The starting design was a nanobody (VHH) modelled against an oxidoreductase FAD/NAD(P)-binding domain-containing protein. All structures and outcomes here were computed rather than measured, so every statement about binding is a prediction.

Target sequence: MWAEGPYGALTAQRRSRGKVLLVAGGVGITPMRALFETLPGASGDITLLYRANTTQDLALWGELAKIAEERGARLMYAVNSPDGERPDISAESLQRKIPDVDRHDVFMCGPPGFAQSVYEALRGAGVPARRIHHESFEM

Starting nanobody: QLQLVESGGGLVQAGGSLRLSCTASGSTYDAGWFRQGPGKEREFVAYIRWNGGSTYYADSVKGRFTISRDNAKNTLYLQMNSLKSEDTAVYYCAALEDGGEFLMLVWGKGTRVTVSS

In silico complex, binder last:
């Protein structure tokens, strides 16, 4: 897995009208929240998908919800069902819930298994490999 | 698509009470209240779990505000007691809609609360 911070890859690109999908799992939410707050974009251009086991992270929920409303951004959570079942993140589900998903530049940060699963779903949804940036972090 | 409609806002004297309601067009998961005062950014007020079991409050409202829900009526409530002028704001409900594989954040249109001295 190629390791570099999410800011380095993104800052080399102009995104004045491009759509961006931020994908976060685990502690990867920290750098993705920073991008969710600061990336240039108009209403509808930015989506955050946050994979969490439950919805109990209230501090981030309040902060993320505020950012989403202020920017006209889409906020999506992928959480386990009440039974503990993992959400089924597939090409179809991404296409259904994210308009024009194949036109997004994607920045992901999270545990390797989660990241690989989402990468495969995004490729199945039509996102070219060159537009998917998977950041690892030393934690 | 889930729609959220707030009601119960209005003018109230400081020290008074007011109850806000948020009616959803369908079932919701976790939900909460936010507010935006004049010239301020929107801020978190209160949160309640989908099953009603856990609630959480911003420090500025603890002990004065109570969030509750009636899932049979798809309705979220905010009981506001001991109101202060700094509670003046547009109050928004927000909820996580069951979107299948994803829970989607949805906002209401807001209801205005004005607390006069």
């Amino acid at each position: 897995m190629w390791a570099e911070g999410p800011y380095g890859a993104l800052t080399a690109q102009r995104r004045s009208r491009g759509k961006v999908l931020l994908v976060a799992g685990g502690v990867g939410i920290t750098p993705m929240r920073a991008l969710f707050e600061t990336l240039p974009g108009a209403s509808g251009d930015i989506t955050l998908l946050y994979r969490a086991n439950t919805t109990q992270d209230l501090a981030l929920w309040g902060e993320l919800a505020k950012i989403a409303e202020e920017r006209g951004a889409r906020l999506m959570y992928a959480v386990n069902s009440p039974d503990g079942e993992r959400p089924d993140i597939s090409a179809e589900s991404l296409q259904r819930k994210i308009p024009d998903v194949d036109r997004h530049d994607v920045f992901m940060c999270g545990p390797p298994g989660f990241a690989q699963s989402v990468y495969e779903a995004l490729r199945g949804a039509g996102v070219p490999a060159r537009r998917i940036h998977h950041e690892s972090f030393e934690m | 698509q889930l729609q959220l409609v707030e009601s119960g806002g209005g003018l109230v004297q400081a020290g008074g009470s007011l109850r806000l309601s948020c009616t959803a067009s369908g079932s919701t998961y976790d939900a909460g209240w936010f507010r935006q005062g004049p010239g301020k950014e929107r801020e978190f007020v209160a949160y309640i779990r989908w099953n009603g079991g856990s609630t959480y409050y911003a420090d500025s409202v603890k002990g004065r505000f109570t969030i509750s829900r009636d899932n049979a009526k798809n309705t979220l409530y905010l009981q506001m007691n001991s109101l202060k002028s700094e509670d003046t704001a547009v109050y928004y409900c927000a909820a996580l809609e069951d979107g299948g594989e994803f829970l989607m954040l949805v906002w209401g249109k807001g209801t205005r609360v004005t607390v006069s001295s």

Numbering is sequential along each chain and follows no antibody scheme. The binder's CDR3 loop lay along a target strand, with binder L103 and L105 forming backbone hydrogen bonds to target Y77 and L75. Beside this pairing, binder F102 sat among target L49, M76, A78, S93 and K97. Binder F34, Y47 and L105 gathered around W61 on a target helix, while binder E41, R42 and E101 formed salt bridges with target K66, E69 and R96, respectively. Each trial was compared with the baseline, the best design up to that point.

Trial 1 made the replacement E101L in the binder and was strongly disfavored by the calculation. The glutamate had rested against target D88 and S93 and paired with target R96. Leucine cannot form that salt bridge and may suit such polar surroundings poorly, but the variant could not be placed reliably, so its contacts were unknown.

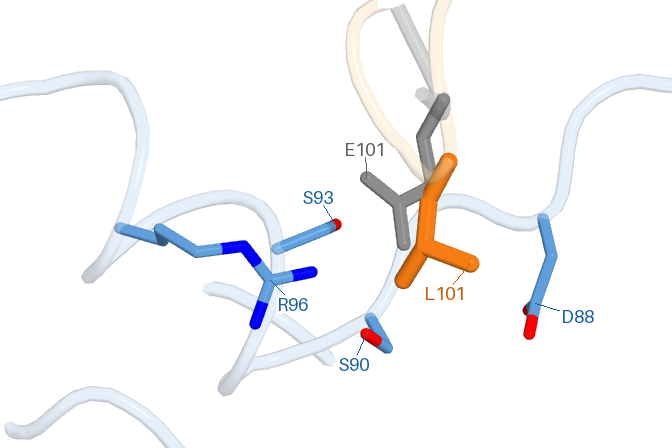
E101L beside target D88, S90, S93 and R96, with the old side chain gray, the new one orange and target residues blue. Only one of the repeated predictions is pictured each time, with dashes for its possible hydrogen bonds; some don't hold up in repeat predictions, and the text doesn't count them.

Trial 2, M104I, left the prediction essentially unchanged, and the baseline stayed. Methionine had lain across R74 and M76 on the target strand, whereas the shorter, branched isoleucine reached only M76. Nonpolar contact with target M76 may have been sufficient here.

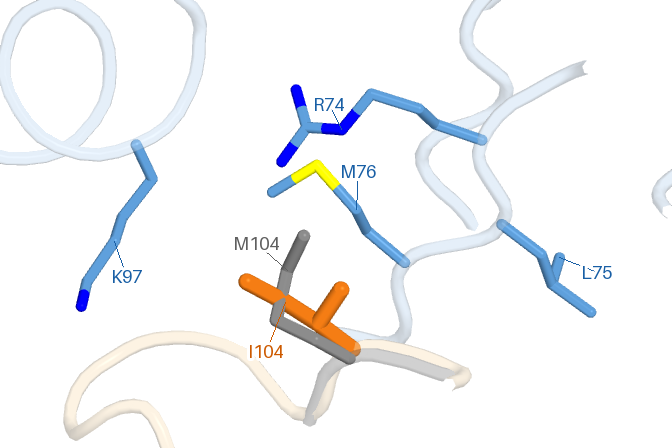
M104I with target R74, L75, M76 and K97.

Trial 3 combined Y56Q/A94L/G99D and gave a predicted gain. Binder positions 56 and 94 had lacked stable contacts; now the glutamine met target L58 and the leucine met target W61. At position 99, a backbone hydrogen bond to target K97 gave way to packing and a salt bridge with that lysine. Covering the tryptophan and pairing the charge were both plausible benefits, though neither was isolated. All three replacements entered the baseline.

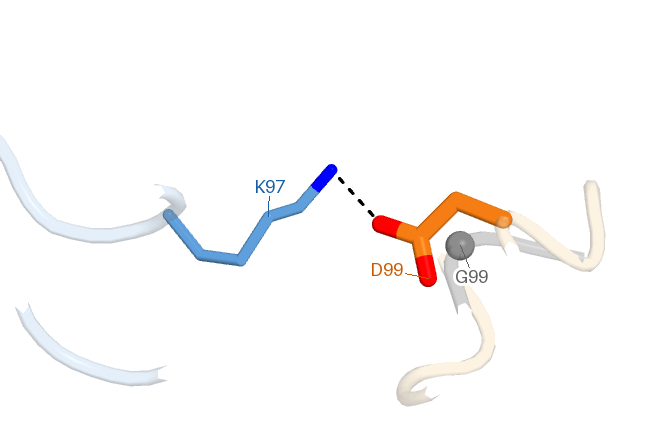
G99D beside target K97.

Trial 4, D30G/D99G, brought a predicted loss. Binder D30 had hydrogen-bonded to target T55, and binder D99 had paired with target K97. With glycines, the first contact vanished and the second dwindled to a graze. Either missing interaction, or the added backbone flexibility, could have been responsible.

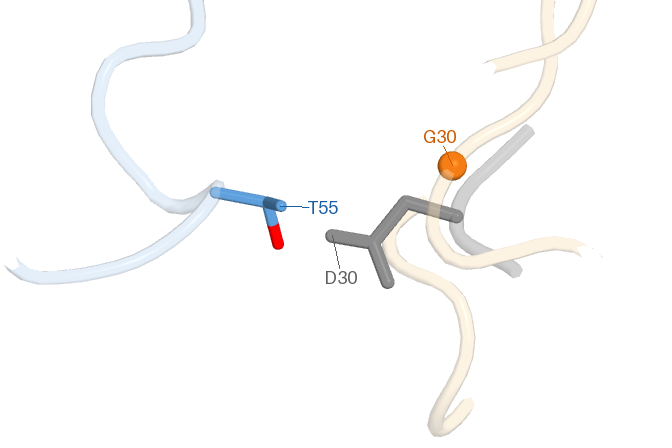
D30G beside target T55.

In trial 5, L103G was favored by the calculation and was carried forward. Glycine gave up the leucine's contact with target V79 but kept the backbone hydrogen bond to target Y77. Binder Y29 now lay against target V79, and binder Y47 reached target Q56, although two contacts elsewhere lapsed. Removing the side chain may have let neighboring parts of the binder settle closer.

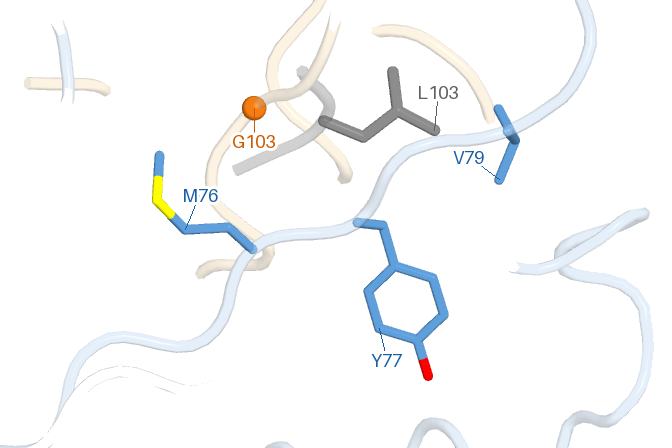
L103G with target M76, Y77 and V79.

Trial 6, T28I/Q56Y, produced a predicted gain and became the baseline. Binder position 28 made no lasting target contact with either side chain. The restored tyrosine at 56 kept the contact with target L58 and added packing and a hydrogen bond to target Q56. A ring tipped with a hydroxyl seemed suited to this partly polar patch, but an indirect contribution from the isoleucine could not be excluded.

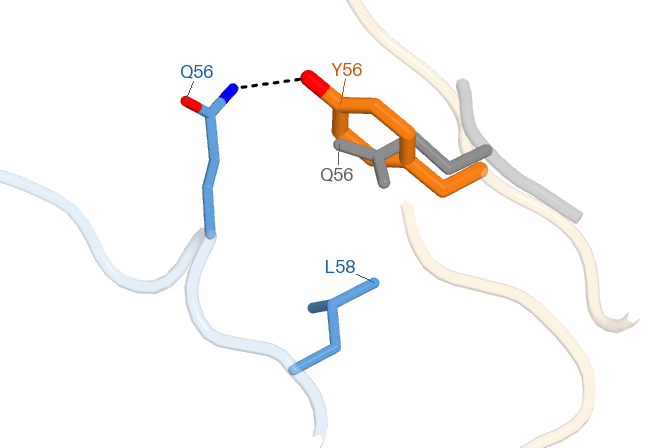
Binder Q56Y with target Q56 and L58.

Trial 7 tested E97D, and the predicted loss was large. Neither acid held a steady contact with the target, yet the binder shifted: its Y29 left target V79 for R86, and its D30 lost target T55. The glutamate may have supported the loop's shape, since direct contacts at this position did not explain the result.

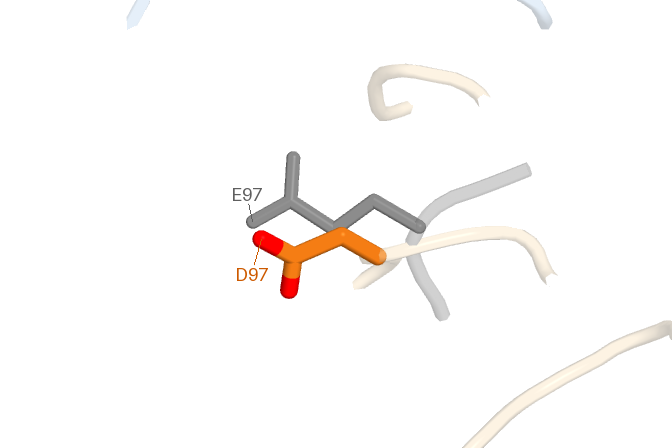
E97D, with no target residue near enough to be drawn.

The replacement in trial 8, S54H, was disfavored by the calculation. Serine had only brushed target Q56, and histidine found no stable partner. Nearby, binder Y47 lost its packing against target T55, as did binder Y56 against target Q56, suggesting that the bulkier ring disturbed its neighbors.

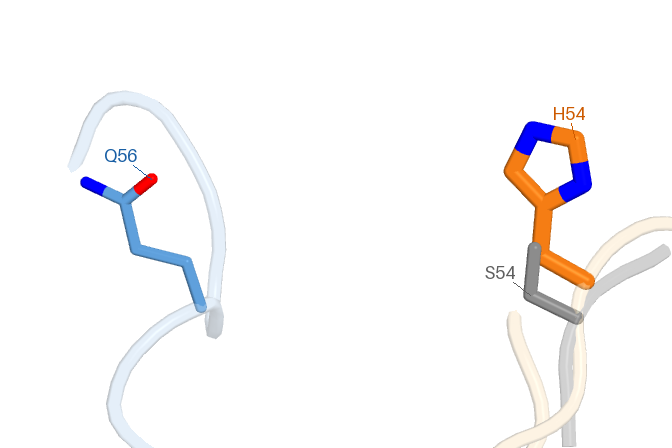
S54H near target Q56.

Trial 9 paired A31D/L105V and gave a large predicted loss. Valine retained the leucine's contacts with target W61, L75 and Y77, including the backbone hydrogen bond. Binder position 31 went from grazing target W61 to grazing target L58, while binder F34 and Y47 both came away from the tryptophan. A charge near this nonpolar patch, or a smaller side chain within it, may have loosened the packing.

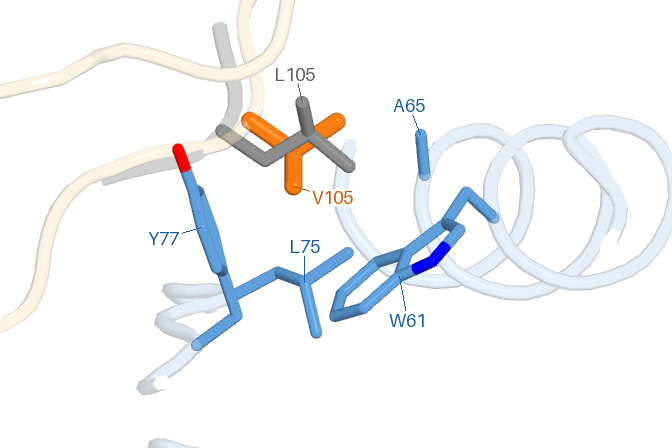
L105V with target W61, A65, L75 and Y77.

Trial 10, Y56N, came out as a predicted loss. The tyrosine's hydrogen bond to target Q56 and its packing against target Q56 and L58 all disappeared. Asparagine can form hydrogen bonds too, but it was probably too short to reach.

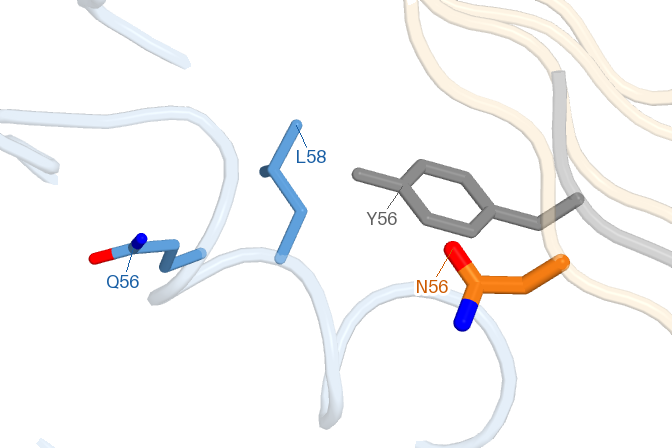
Binder Y56N with target Q56 and L58.

Trial 11 introduced R49N/F102A/L105F, which the calculation strongly disfavored. Binder F102 had filled a largely nonpolar pocket lined by target L49, M76, A78, I89, S93, L94 and K97; alanine packed against A78 alone. Binder position 49 lost only a faint contact with target Q56, and position 105 kept its partners. The emptied pocket was the likeliest cause, though the three effects were not separated.

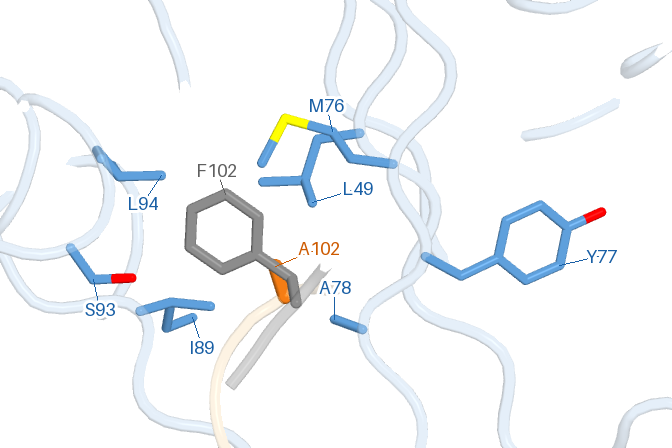
F102A among target L49, M76, A78, I89, S93 and L94.

In trial 12, M104S led to a large predicted loss. Methionine had covered target R74 and M76, whereas serine scarcely reached target L75 and M76. Together with the tolerance of isoleucine on an earlier baseline, this suggested a need for some nonpolar bulk over the strand.

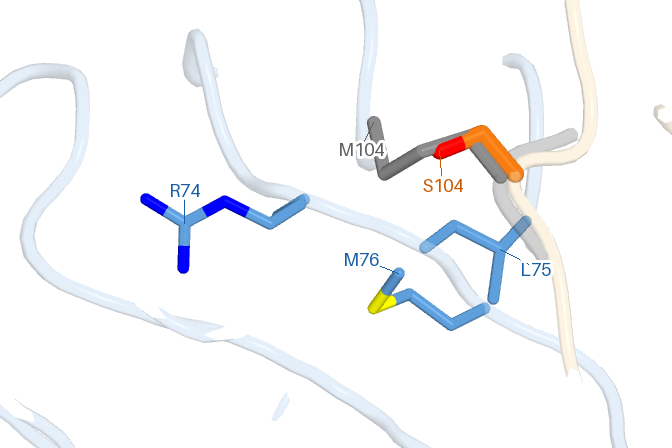
M104S with target R74, L75 and M76.

Trial 13, F102L, was disfavored by the calculation. Leucine still occupied the pocket but no longer touched target M76 or L94, and the backbone hydrogen bond to target K97 was gone. Nonpolar character alone was apparently not enough, and the larger, flat ring seemed to fill the space better.

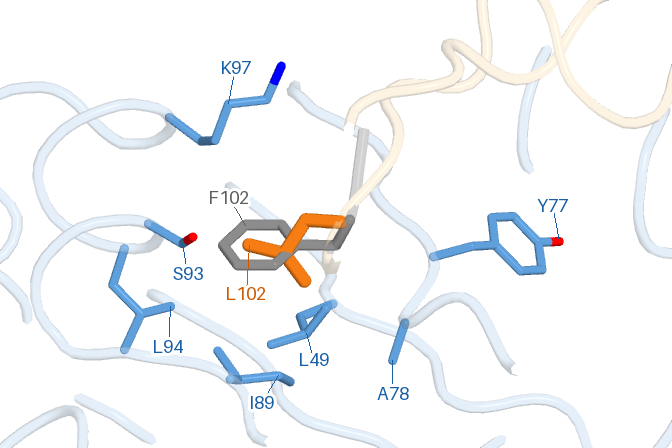
F102L among target L49, A78, I89, S93, L94 and K97.

Trial 14 joined Y56H/M104F, with a predicted loss. Histidine stayed against target L58 but lost the tyrosine's hydrogen bond and packing with target Q56. Phenylalanine kept both of the methionine's partners, target R74 and M76. The contacts pointed toward binder position 56, without clearing the ring at 104.

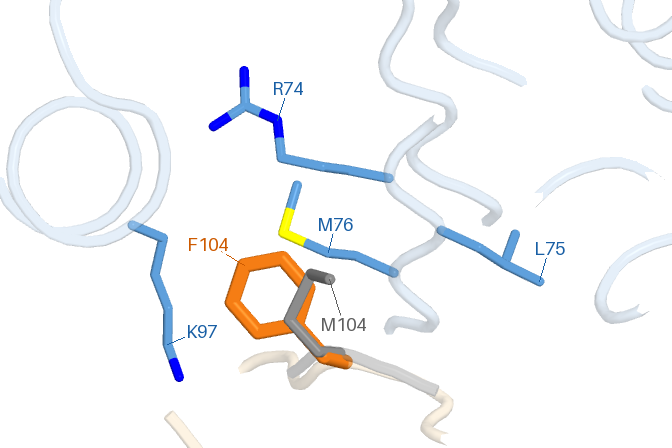
M104F with target R74, L75, M76 and K97.

Trial 15, G103L, was strongly disfavored by the calculation. The backbone bond to target Y77 persisted, and leucine regained target V79 while binder Y29 lost it. Binder F34 also parted from target W61, and binder Y47 from target T55. This agreed with trial 5: a side chain here seemed to make its own contact at the expense of the wider fit.

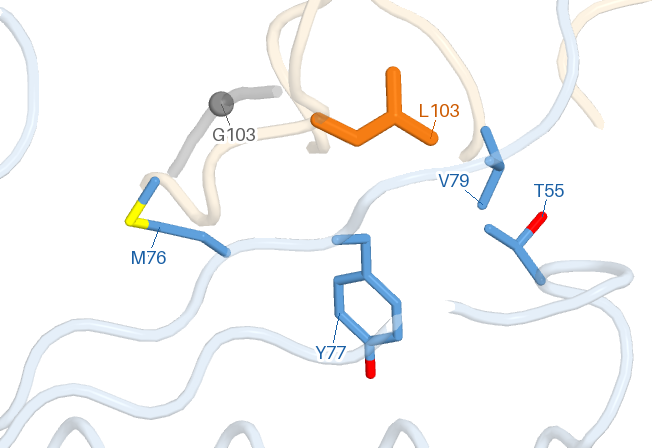
G103L with target T55, M76, Y77 and V79.

Trial 16 made Y47V/S54Q/D99E, and a large predicted loss followed. Binder Y47 had spanned target T55, Q56, L58 and W61, with a hydrogen bond to T55; valine retained only L58. Binder position 54 stayed marginal, and glutamate at 99 kept the salt bridge to target K97 while adding one to R96. Losing the tyrosine's broad coverage was the most plausible explanation, although it was not tested alone.

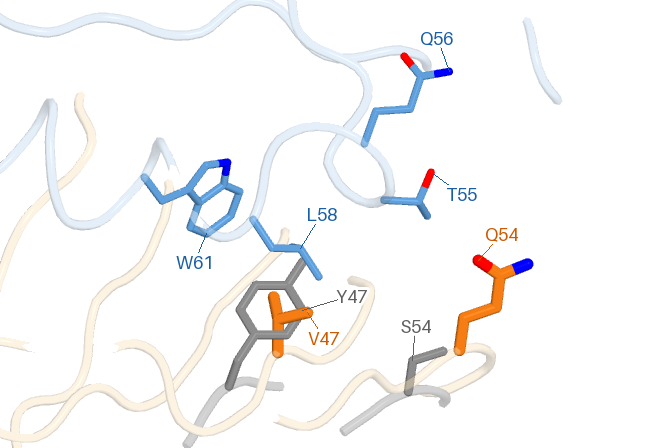
Y47V/S54Q with target T55, Q56, L58 and W61.

Trial 17, A31M/L96W/M104Y, also gave a large predicted loss. Tryptophan added target W61 to the leucine's partners, target Y77 and V79. However, methionine at 31 found no stable contact, tyrosine at 104 lost target R74, and binder Y29 and D30 left target V79 and T55. Three larger side chains together may have crowded the interface.

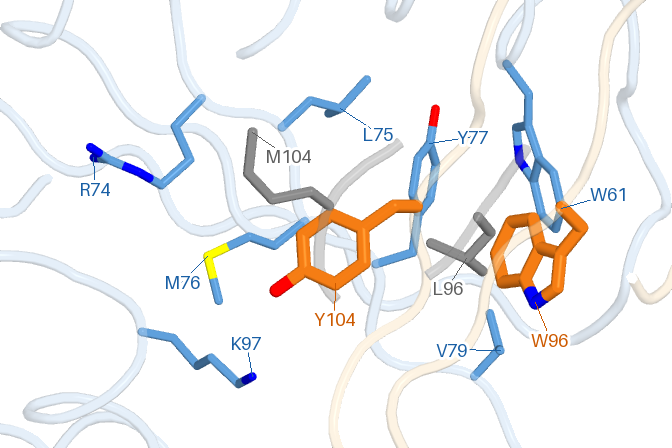
L96W/M104Y with target W61, R74, M76, Y77 and V79.

In trial 18, D99E/M104K was strongly disfavored by the calculation. The aspartate had paired with target K97, and the methionine had lain over target R74 and M76. No dependable model of the new complex emerged. A lysine close to target R74 could have been repelled, but the longer acid at 99 might also have contributed.

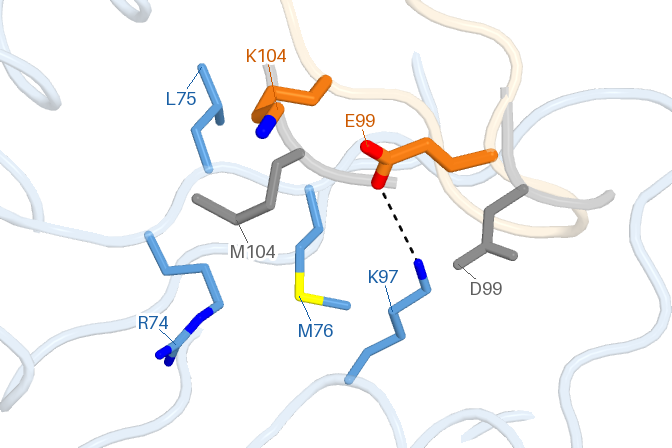
D99E/M104K with target R74, L75, M76 and K97.

The best design overall was the baseline set in trial 6. It differed from the start by T28I/A94L/G99D/L103G and showed a large predicted gain over it, with a confidently modelled interface.

Final nanobody: QLQLVESGGGLVQAGGSLRLSCTASGSIYDAGWFRQGPGKEREFVAYIRWNGGSTYYADSVKGRFTISRDNAKNTLYLQMNSLKSEDTAVYYCLALEDDGEFGMLVWGKGTRVTVSS

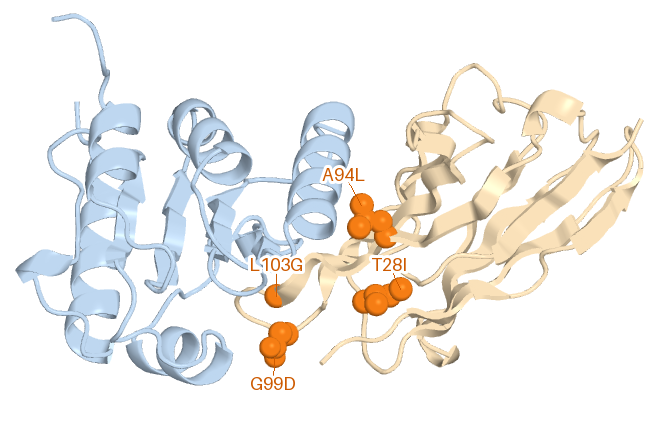
The whole final complex, with the target pale blue, the binder pale orange and the side chains that differ from the start as orange spheres.

Against this target, the predictions favored a binder whose backbone paired with target L75 and Y77, using leucine at 105 and glycine at 103. Around that pairing, they favored phenylalanine at binder 102 to fill the nonpolar pocket, and methionine or isoleucine at 104 to cover target M76. Tyrosines at binder 47 and 56 suited the mixed surface around target T55, Q56 and L58. The preferred design also placed leucine at binder 94 against target W61, aspartate at 30 by target T55, and acids at 99 and 101 facing target K97 and R96. Support for the choices at binder 30, 47, 94, 99 and 105 came only from combined replacements.

The predictions argued against shrinking binder 102 or 56, putting serine at 104, removing the charge at 101, and adding bulk at 103 or 54. They also favored keeping glutamate at binder 97, where even a conservative shortening shifted the modelled complex, although that residue had no steady contact with the target.